The starting design is a 79-residue minibinder that lays its first two helices against a Rieske domain-containing protein from Muribaculaceae, on a patch made mostly of loops. Every structure and binding outcome here comes from a prediction model, and none has been measured in an assay.

The target sequence is: MKAKFIGTAIALAICGMLNSCETVDDDRIPYNGVYIDLGNLSYWQIYGVHYLGDYNRFIKEDRIPSNFHYNVTAETGFGGVLLVTGIDNTPLAYDLSCPVEIKRNIRVQFNPDTRIATCPVCHSEYDVCEFGGSPISGDAKRHRWGLRPYVVVPAIDGGYKIRQR

The starting binder is: SGAELARYRRILLAVVKQLKEKVKELKNYKSMPKSEVKFIKKIALANIKHAKKYIKYFPQYKDIKKLIKYADKFVKSVN

On the binder's first helix, Arg10 forms a salt bridge with target Glu130, and Val15 rests against target Leu52. Binder Gln18 hydrogen bonds to the backbone of target His50 and lies against target Tyr51 and Asn89.

On the second helix, Phe39, Ile43 and Ala46 cover a surface formed by the target's Gln45, His50 and Tyr51. Farther along, binder Lys49 pairs with target Asp113, while binder His50 and Tyr54 both hydrogen bond to target Arg115. Each chain happens to have a His50, so it pays to keep them apart.

What happens when binder Ile11 is changed to Val? The variant scores above the starting design and becomes the running best. In the first helix, the isoleucine only grazes target Leu52, Ile87 and Arg115, whereas the valine settles against Arg115.

Valine keeps the branched, nonpolar character of isoleucine with one carbon fewer, and the hydrocarbon stem of an arginine is a reasonable partner for it. The shorter side chain probably fits this spot more comfortably.

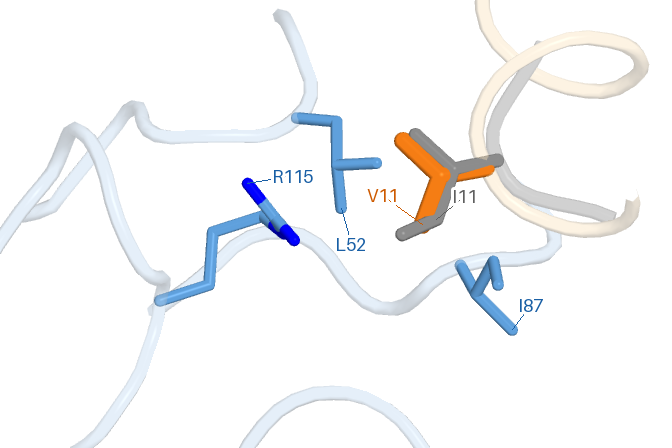
Binder Ile11 to Val, with the old side chain in gray, the new one in orange, and target Leu52, Ile87 and Arg115 in blue. These views use one predicted model apiece and draw its polar contacts as dashes; some don't hold up in repeat predictions, and the text doesn't count them.

With Val11 in place, what comes of changing binder Ile40 to Thr and binder His50 to Leu? Together, these second-helix mutations are predicted to boost binding, and both are carried into the running best. Position 40 has no consistent contact with the target before or after. At position 50, the histidine leans on target Arg115 and hydrogen bonds to it, while the leucine just brushes target Leu52, Pro112, Asp113 and Arg115.

Elsewhere, binder Ala14 now meets target Ile87, and binder Tyr54 gains packing against Arg115. Closer seating of these residues may outweigh the lost hydrogen bond, but neither mutation can be credited alone.

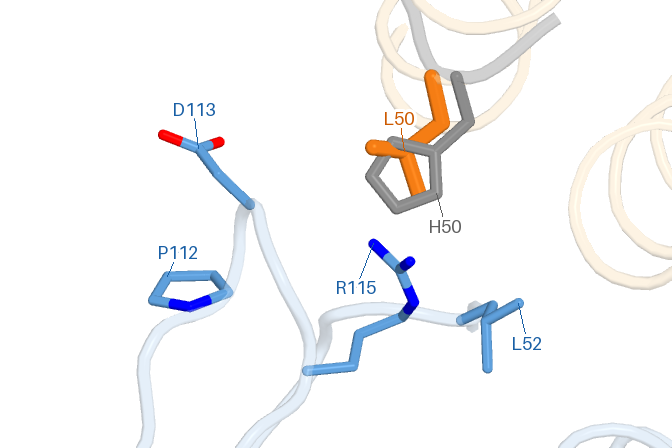
Binder His50 to Leu, shown with target Leu52, Pro112, Asp113 and Arg115.

How does the design respond to binder Tyr54 to Glu? This variant scores below the running best, so the tyrosine stays. Tyr54 both hydrogen bonds to target Arg115 and lies against it. Glutamate replaces that arrangement with a salt bridge, and binder Leu50 picks up contact with target Leu52.

Opposite charges look like a natural match, but a surface salt bridge has to compete with water. The broad aromatic ring seems to offer this arginine more than the charge does.

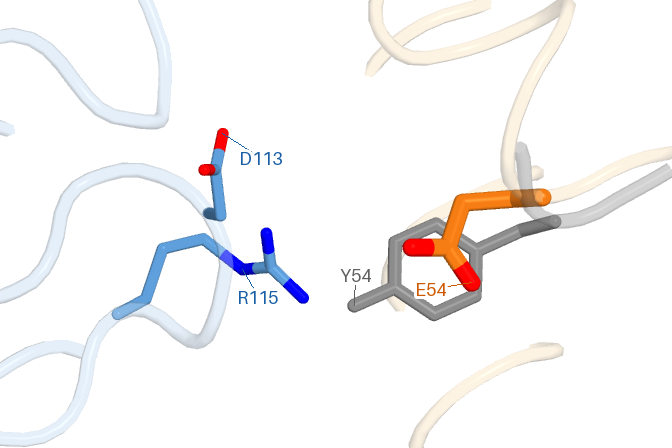
Binder Tyr54 to Glu, beside target Asp113 and Arg115.

What about binder Val11 to Pro? The mutation is predicted to be highly deleterious and is dropped. In the running best, the valine nestles against target Leu52 and Arg115. Proline touches Ile87 and Arg115 instead, and the binder shifts. Its Ala14 leaves target Ile87, its Ile43 leaves target Tyr51, and its Lys53 loses a hydrogen bond to the backbone of target Asp113.

Proline lacks the backbone amide hydrogen that a helix relies on. A distorted first helix could explain why the losses spread so far.

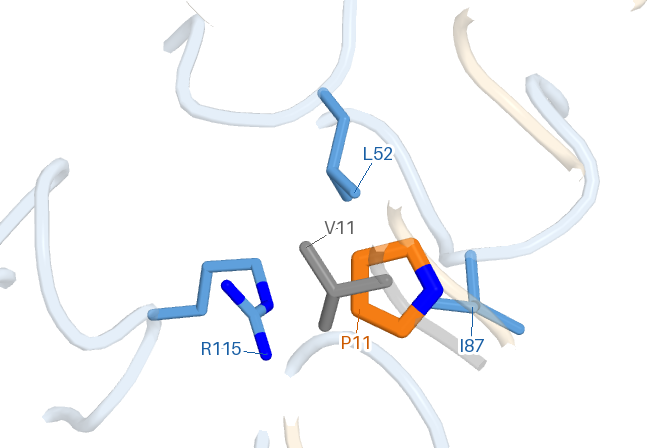
Binder Val11 to Pro, with target Leu52, Ile87 and Arg115.

In the second helix, how does binder Ala46 to Pro fare? It scores far below the running best. The alanine sits against target Tyr51, but the proline meets target Tyr31 in a shifted pose. Over on the first helix, binder Val11, Ala14 and Gln18 lose their packing against target Arg115, Ile87 and Tyr51, respectively.

Alanine favors a helix and proline tends to bend one, so the likely trouble is that the two helices no longer line up with the target together.

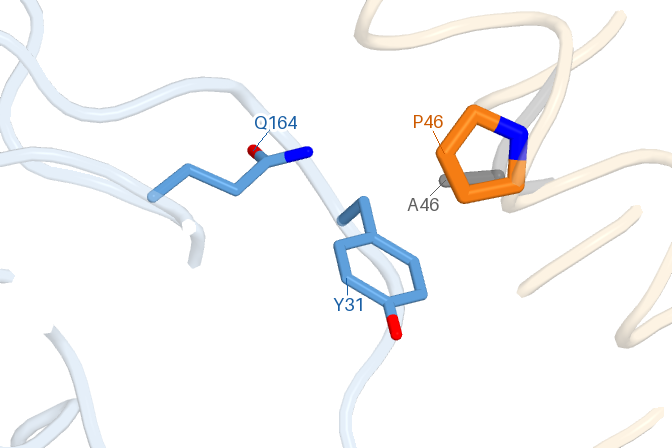
Binder Ala46 to Pro, with the old binder overlaid on the new pose and target Tyr31 and Gln164 drawn.

What if binder Val11 to Tyr is paired with Ser35 to Asp? The pair is predicted to diminish binding sharply, and neither mutation is kept. Beforehand, Val11 contacts target Leu52 and Arg115, while Ser35, in the second helix, makes no lasting contact. Afterward, the binder cannot be placed reliably, leaving no new contacts to interpret.

A bulky ring in the valine's place is a plausible cause, though the aspartate could contribute too.

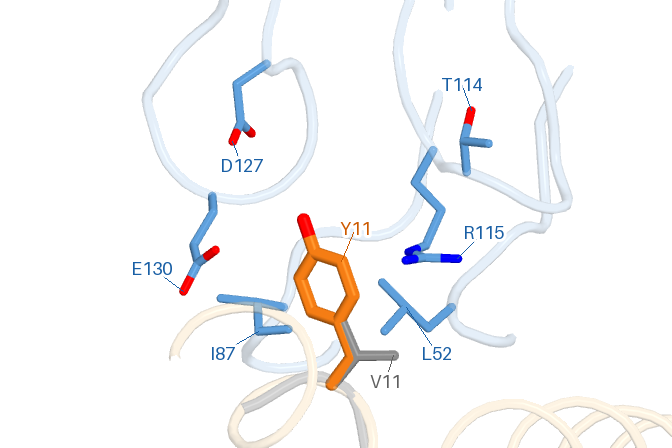
Binder Val11 to Tyr, with the variant overlaid on the earlier design's pose near target Leu52, Ile87, Arg115 and Glu130.

Does binder Gln60 to Asp change anything? It is predicted to be neutral, and the running best keeps its glutamine. This position lies in a loop, where neither side chain engages the target in a sustained way. The added negative charge presumably has little opportunity to affect the interface.

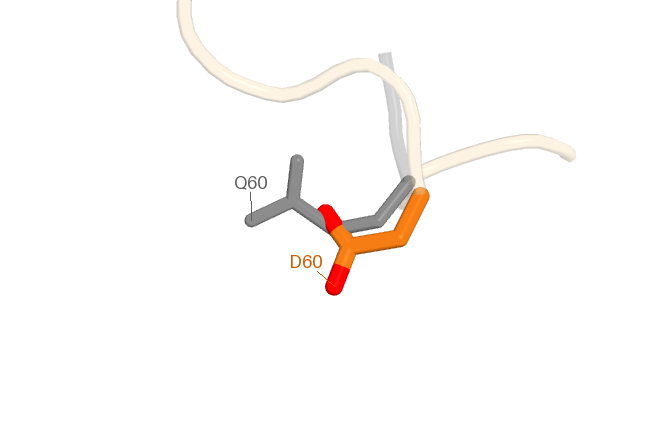
Binder Gln60 to Asp, with no target residue near enough to draw.

Back on the first helix, what does binder Ala14 to Ile do? The variant scores below the running best. Both side chains rest on target Ile87, and binder Leu50 gains contact with target Leu52. However, binder Gln18 no longer packs against target Tyr51, nor binder Tyr54 against target Arg115.

The larger residue may act as a wedge, keeping its own contact while easing other parts of the binder away. Ala14 is retained.

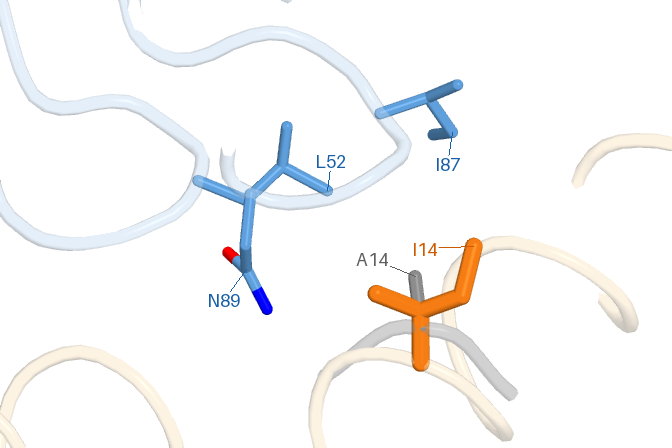
Binder Ala14 to Ile, among target Leu52, Ile87 and Asn89.

What is the effect of binder Phe39 to Thr? This mutation is predicted to be harmful and is left behind. From the second helix, the phenylalanine ring spreads over target Gln45 and His50, while threonine only skims Gln45. A short, polar side chain probably lacks the reach and flat surface needed to cover this end of the site.

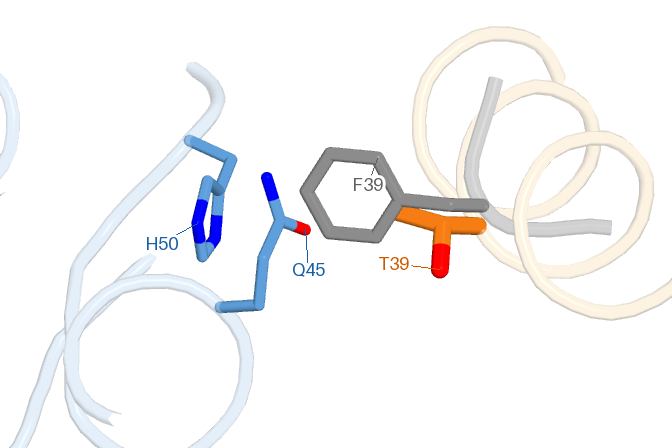
Binder Phe39 to Thr, next to target Gln45 and His50.

How does binder Arg10 to His turn out? Predicted binding is greatly diminished, so Arg10 stays. The arginine lies along target Glu130 and forms a salt bridge with it. With histidine, the binder adopts a different pose, in which the new residue hydrogen bonds to the backbone of target Glu101 and presses against Glu101 and Ile102.

Histidine is shorter and mostly uncharged at neutral pH, which suggests that arginine's reach and charge help hold the original orientation.

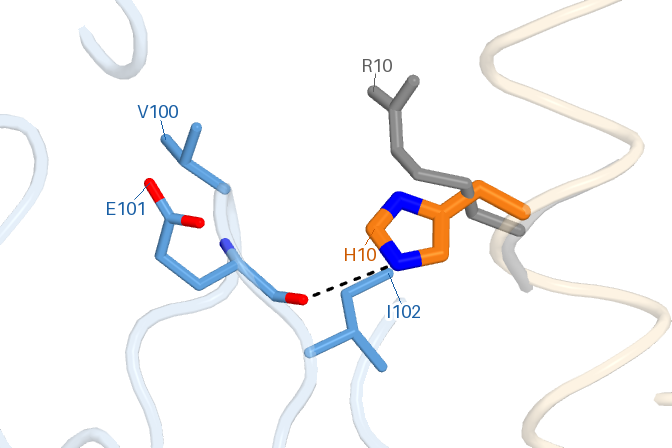
Binder Arg10 to His, with the old binder overlaid on the new pose beside target Val100, Glu101 and Ile102.

What happens when binder Val11 to Tyr comes with Ala46 to Glu? The combination scores far below the running best. Tyrosine keeps the valine's partners, target Leu52 and Arg115, and adds Ile87 and Glu130. Glutamate rests on target Tyr51 as the alanine does, and binder Gln18 gains contact with target Asn89. Meanwhile, binder Ile43 comes off Tyr51, and binder Lys53 loses its hydrogen bond to target Asp113.

The larger side chains may be making their contacts at the expense of the overall fit. Both variants containing Tyr11 fare badly, which casts suspicion on it, but neither tests it alone.

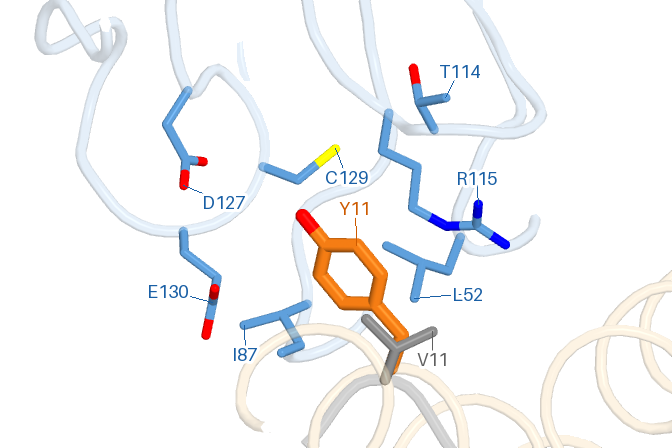
Binder Val11 to Tyr, with nearby target residues including Leu52, Ile87, Arg115 and Glu130.

And binder Lys53 to His? The change is predicted to be deleterious and is not adopted. Lysine extends from the second helix to hydrogen bond with the backbone of target Asp113, whereas histidine finds no regular partner. Although histidine can donate a hydrogen bond, it is probably too short and stiff to make this one.

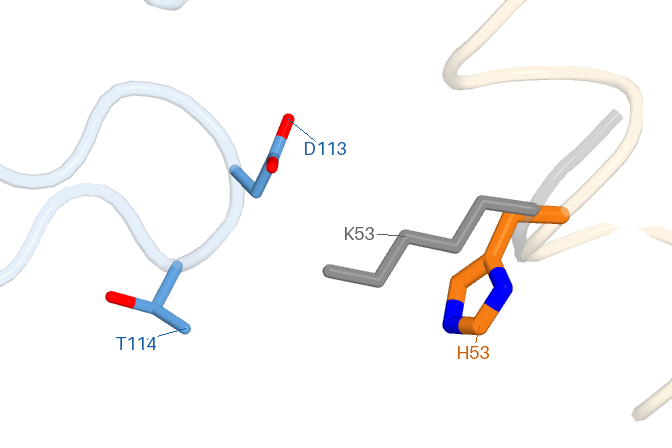
Binder Lys53 to His, shown with target Asp113 and Thr114.

Where does binder Tyr54 to Ser land? It scores far below the running best. The tyrosine supplies packing and a hydrogen bond at target Arg115, while the serine variant has no trustworthy pose to examine.

Serine keeps a hydroxyl but holds it close to the backbone. Taken with the milder setback from glutamate, which still reaches Arg115, this suggests that length matters here and that the ring adds something further.

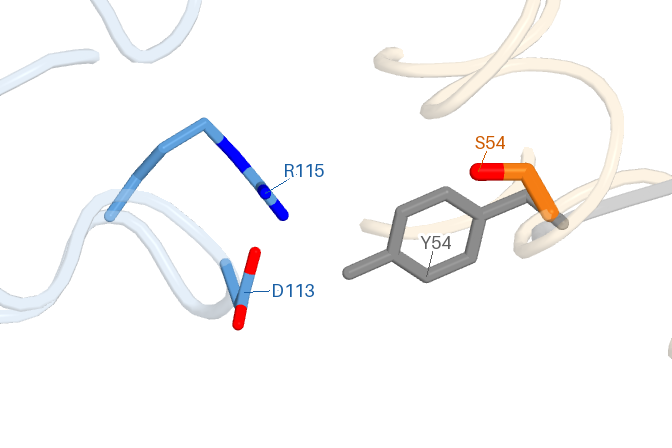
Binder Tyr54 to Ser, with the variant overlaid on the earlier design's pose beside target Asp113 and Arg115.

What follows from binder Lys42 to Asn? The mutation is predicted to be harmless, with no clear gain, so the running best is unchanged. This second-helix lysine makes only glancing contact with target Tyr51, and asparagine makes none that persists. That light touch appears to contribute little.

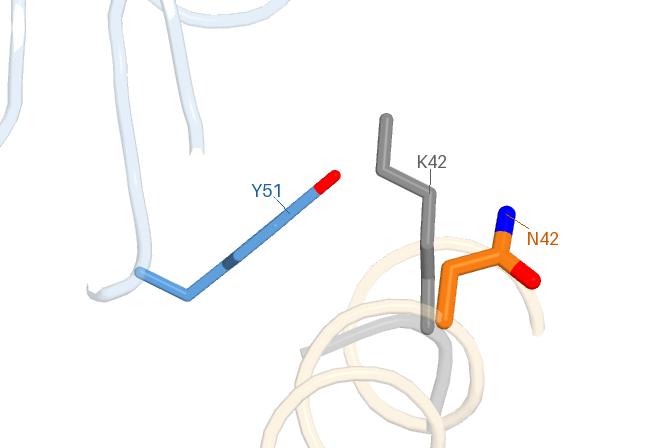
Binder Lys42 to Asn, near target Tyr51.

How does binder Ala14 to Met compare? It is predicted to be very harmful and is set aside. Where alanine sits against target Ile87, methionine only grazes Ile87 and Asn89, and the binder moves out of its earlier position. Branched isoleucine and flexible methionine both do worse than alanine, so the simplest reading is that there is little room here.

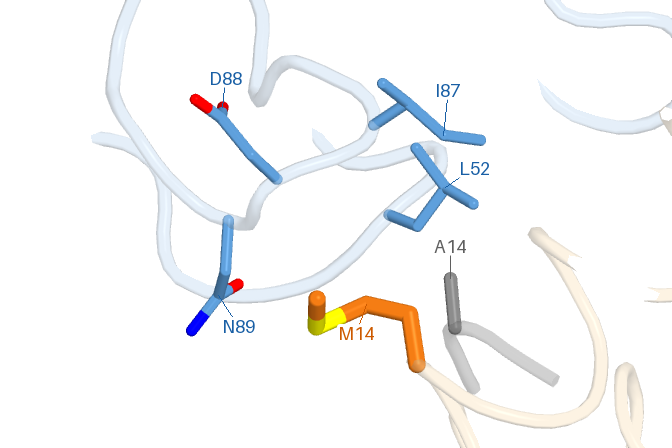
Binder Ala14 to Met, with target Leu52, Ile87, Asp88 and Asn89.

The best design overall carries Ile11 to Val, Ile40 to Thr and His50 to Leu. It scores far above the starting design, and its interface is predicted with confidence.

Its sequence is: SGAELARYRRVLLAVVKQLKEKVKELKNYKSMPKSEVKFTKKIALANIKLAKKYIKYFPQYKDIKKLIKYADKFVKSVN

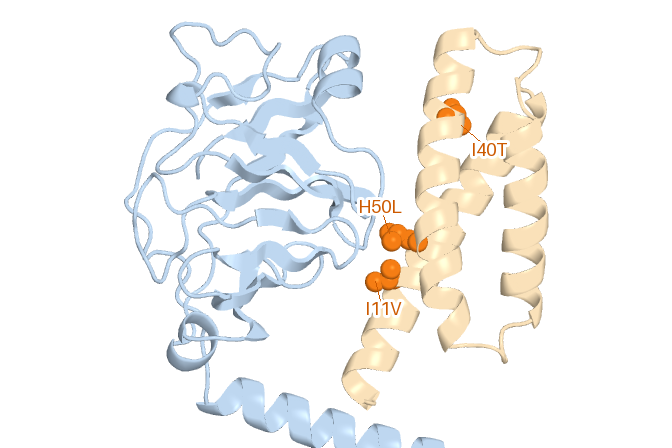
The whole final complex, with the target in pale blue, the binder in pale orange, and the changed side chains Val11, Thr40 and Leu50 as orange spheres.

For this target, the predictions favor compact nonpolar side chains where the first helix comes close. Binder Val11 fits against target Leu52 and Arg115, and Ala14 against target Ile87. On the second helix, they favor a large aromatic residue at position 39, covering target Gln45 and His50, and alanine at 46, against target Tyr51. Binder Val15 on target Leu52, together with binder Gln18 and Ile43 at target His50 and Tyr51, completes this surface, though no variant tests those positions.

For the polar contacts, the predictions favor reach: a positively charged Arg10 for target Glu130, a long Lys53 for the backbone of target Asp113, and the ring and hydroxyl of Tyr54 for target Arg115. Binder Thr40 and Leu50 are supported only as a pair, while positions 42 and 60 tolerate the mutations tried. The things to avoid are proline within either contacting helix, extra bulk at position 14 and probably at 11, and shorter side chains at 10, 39, 53 and 54.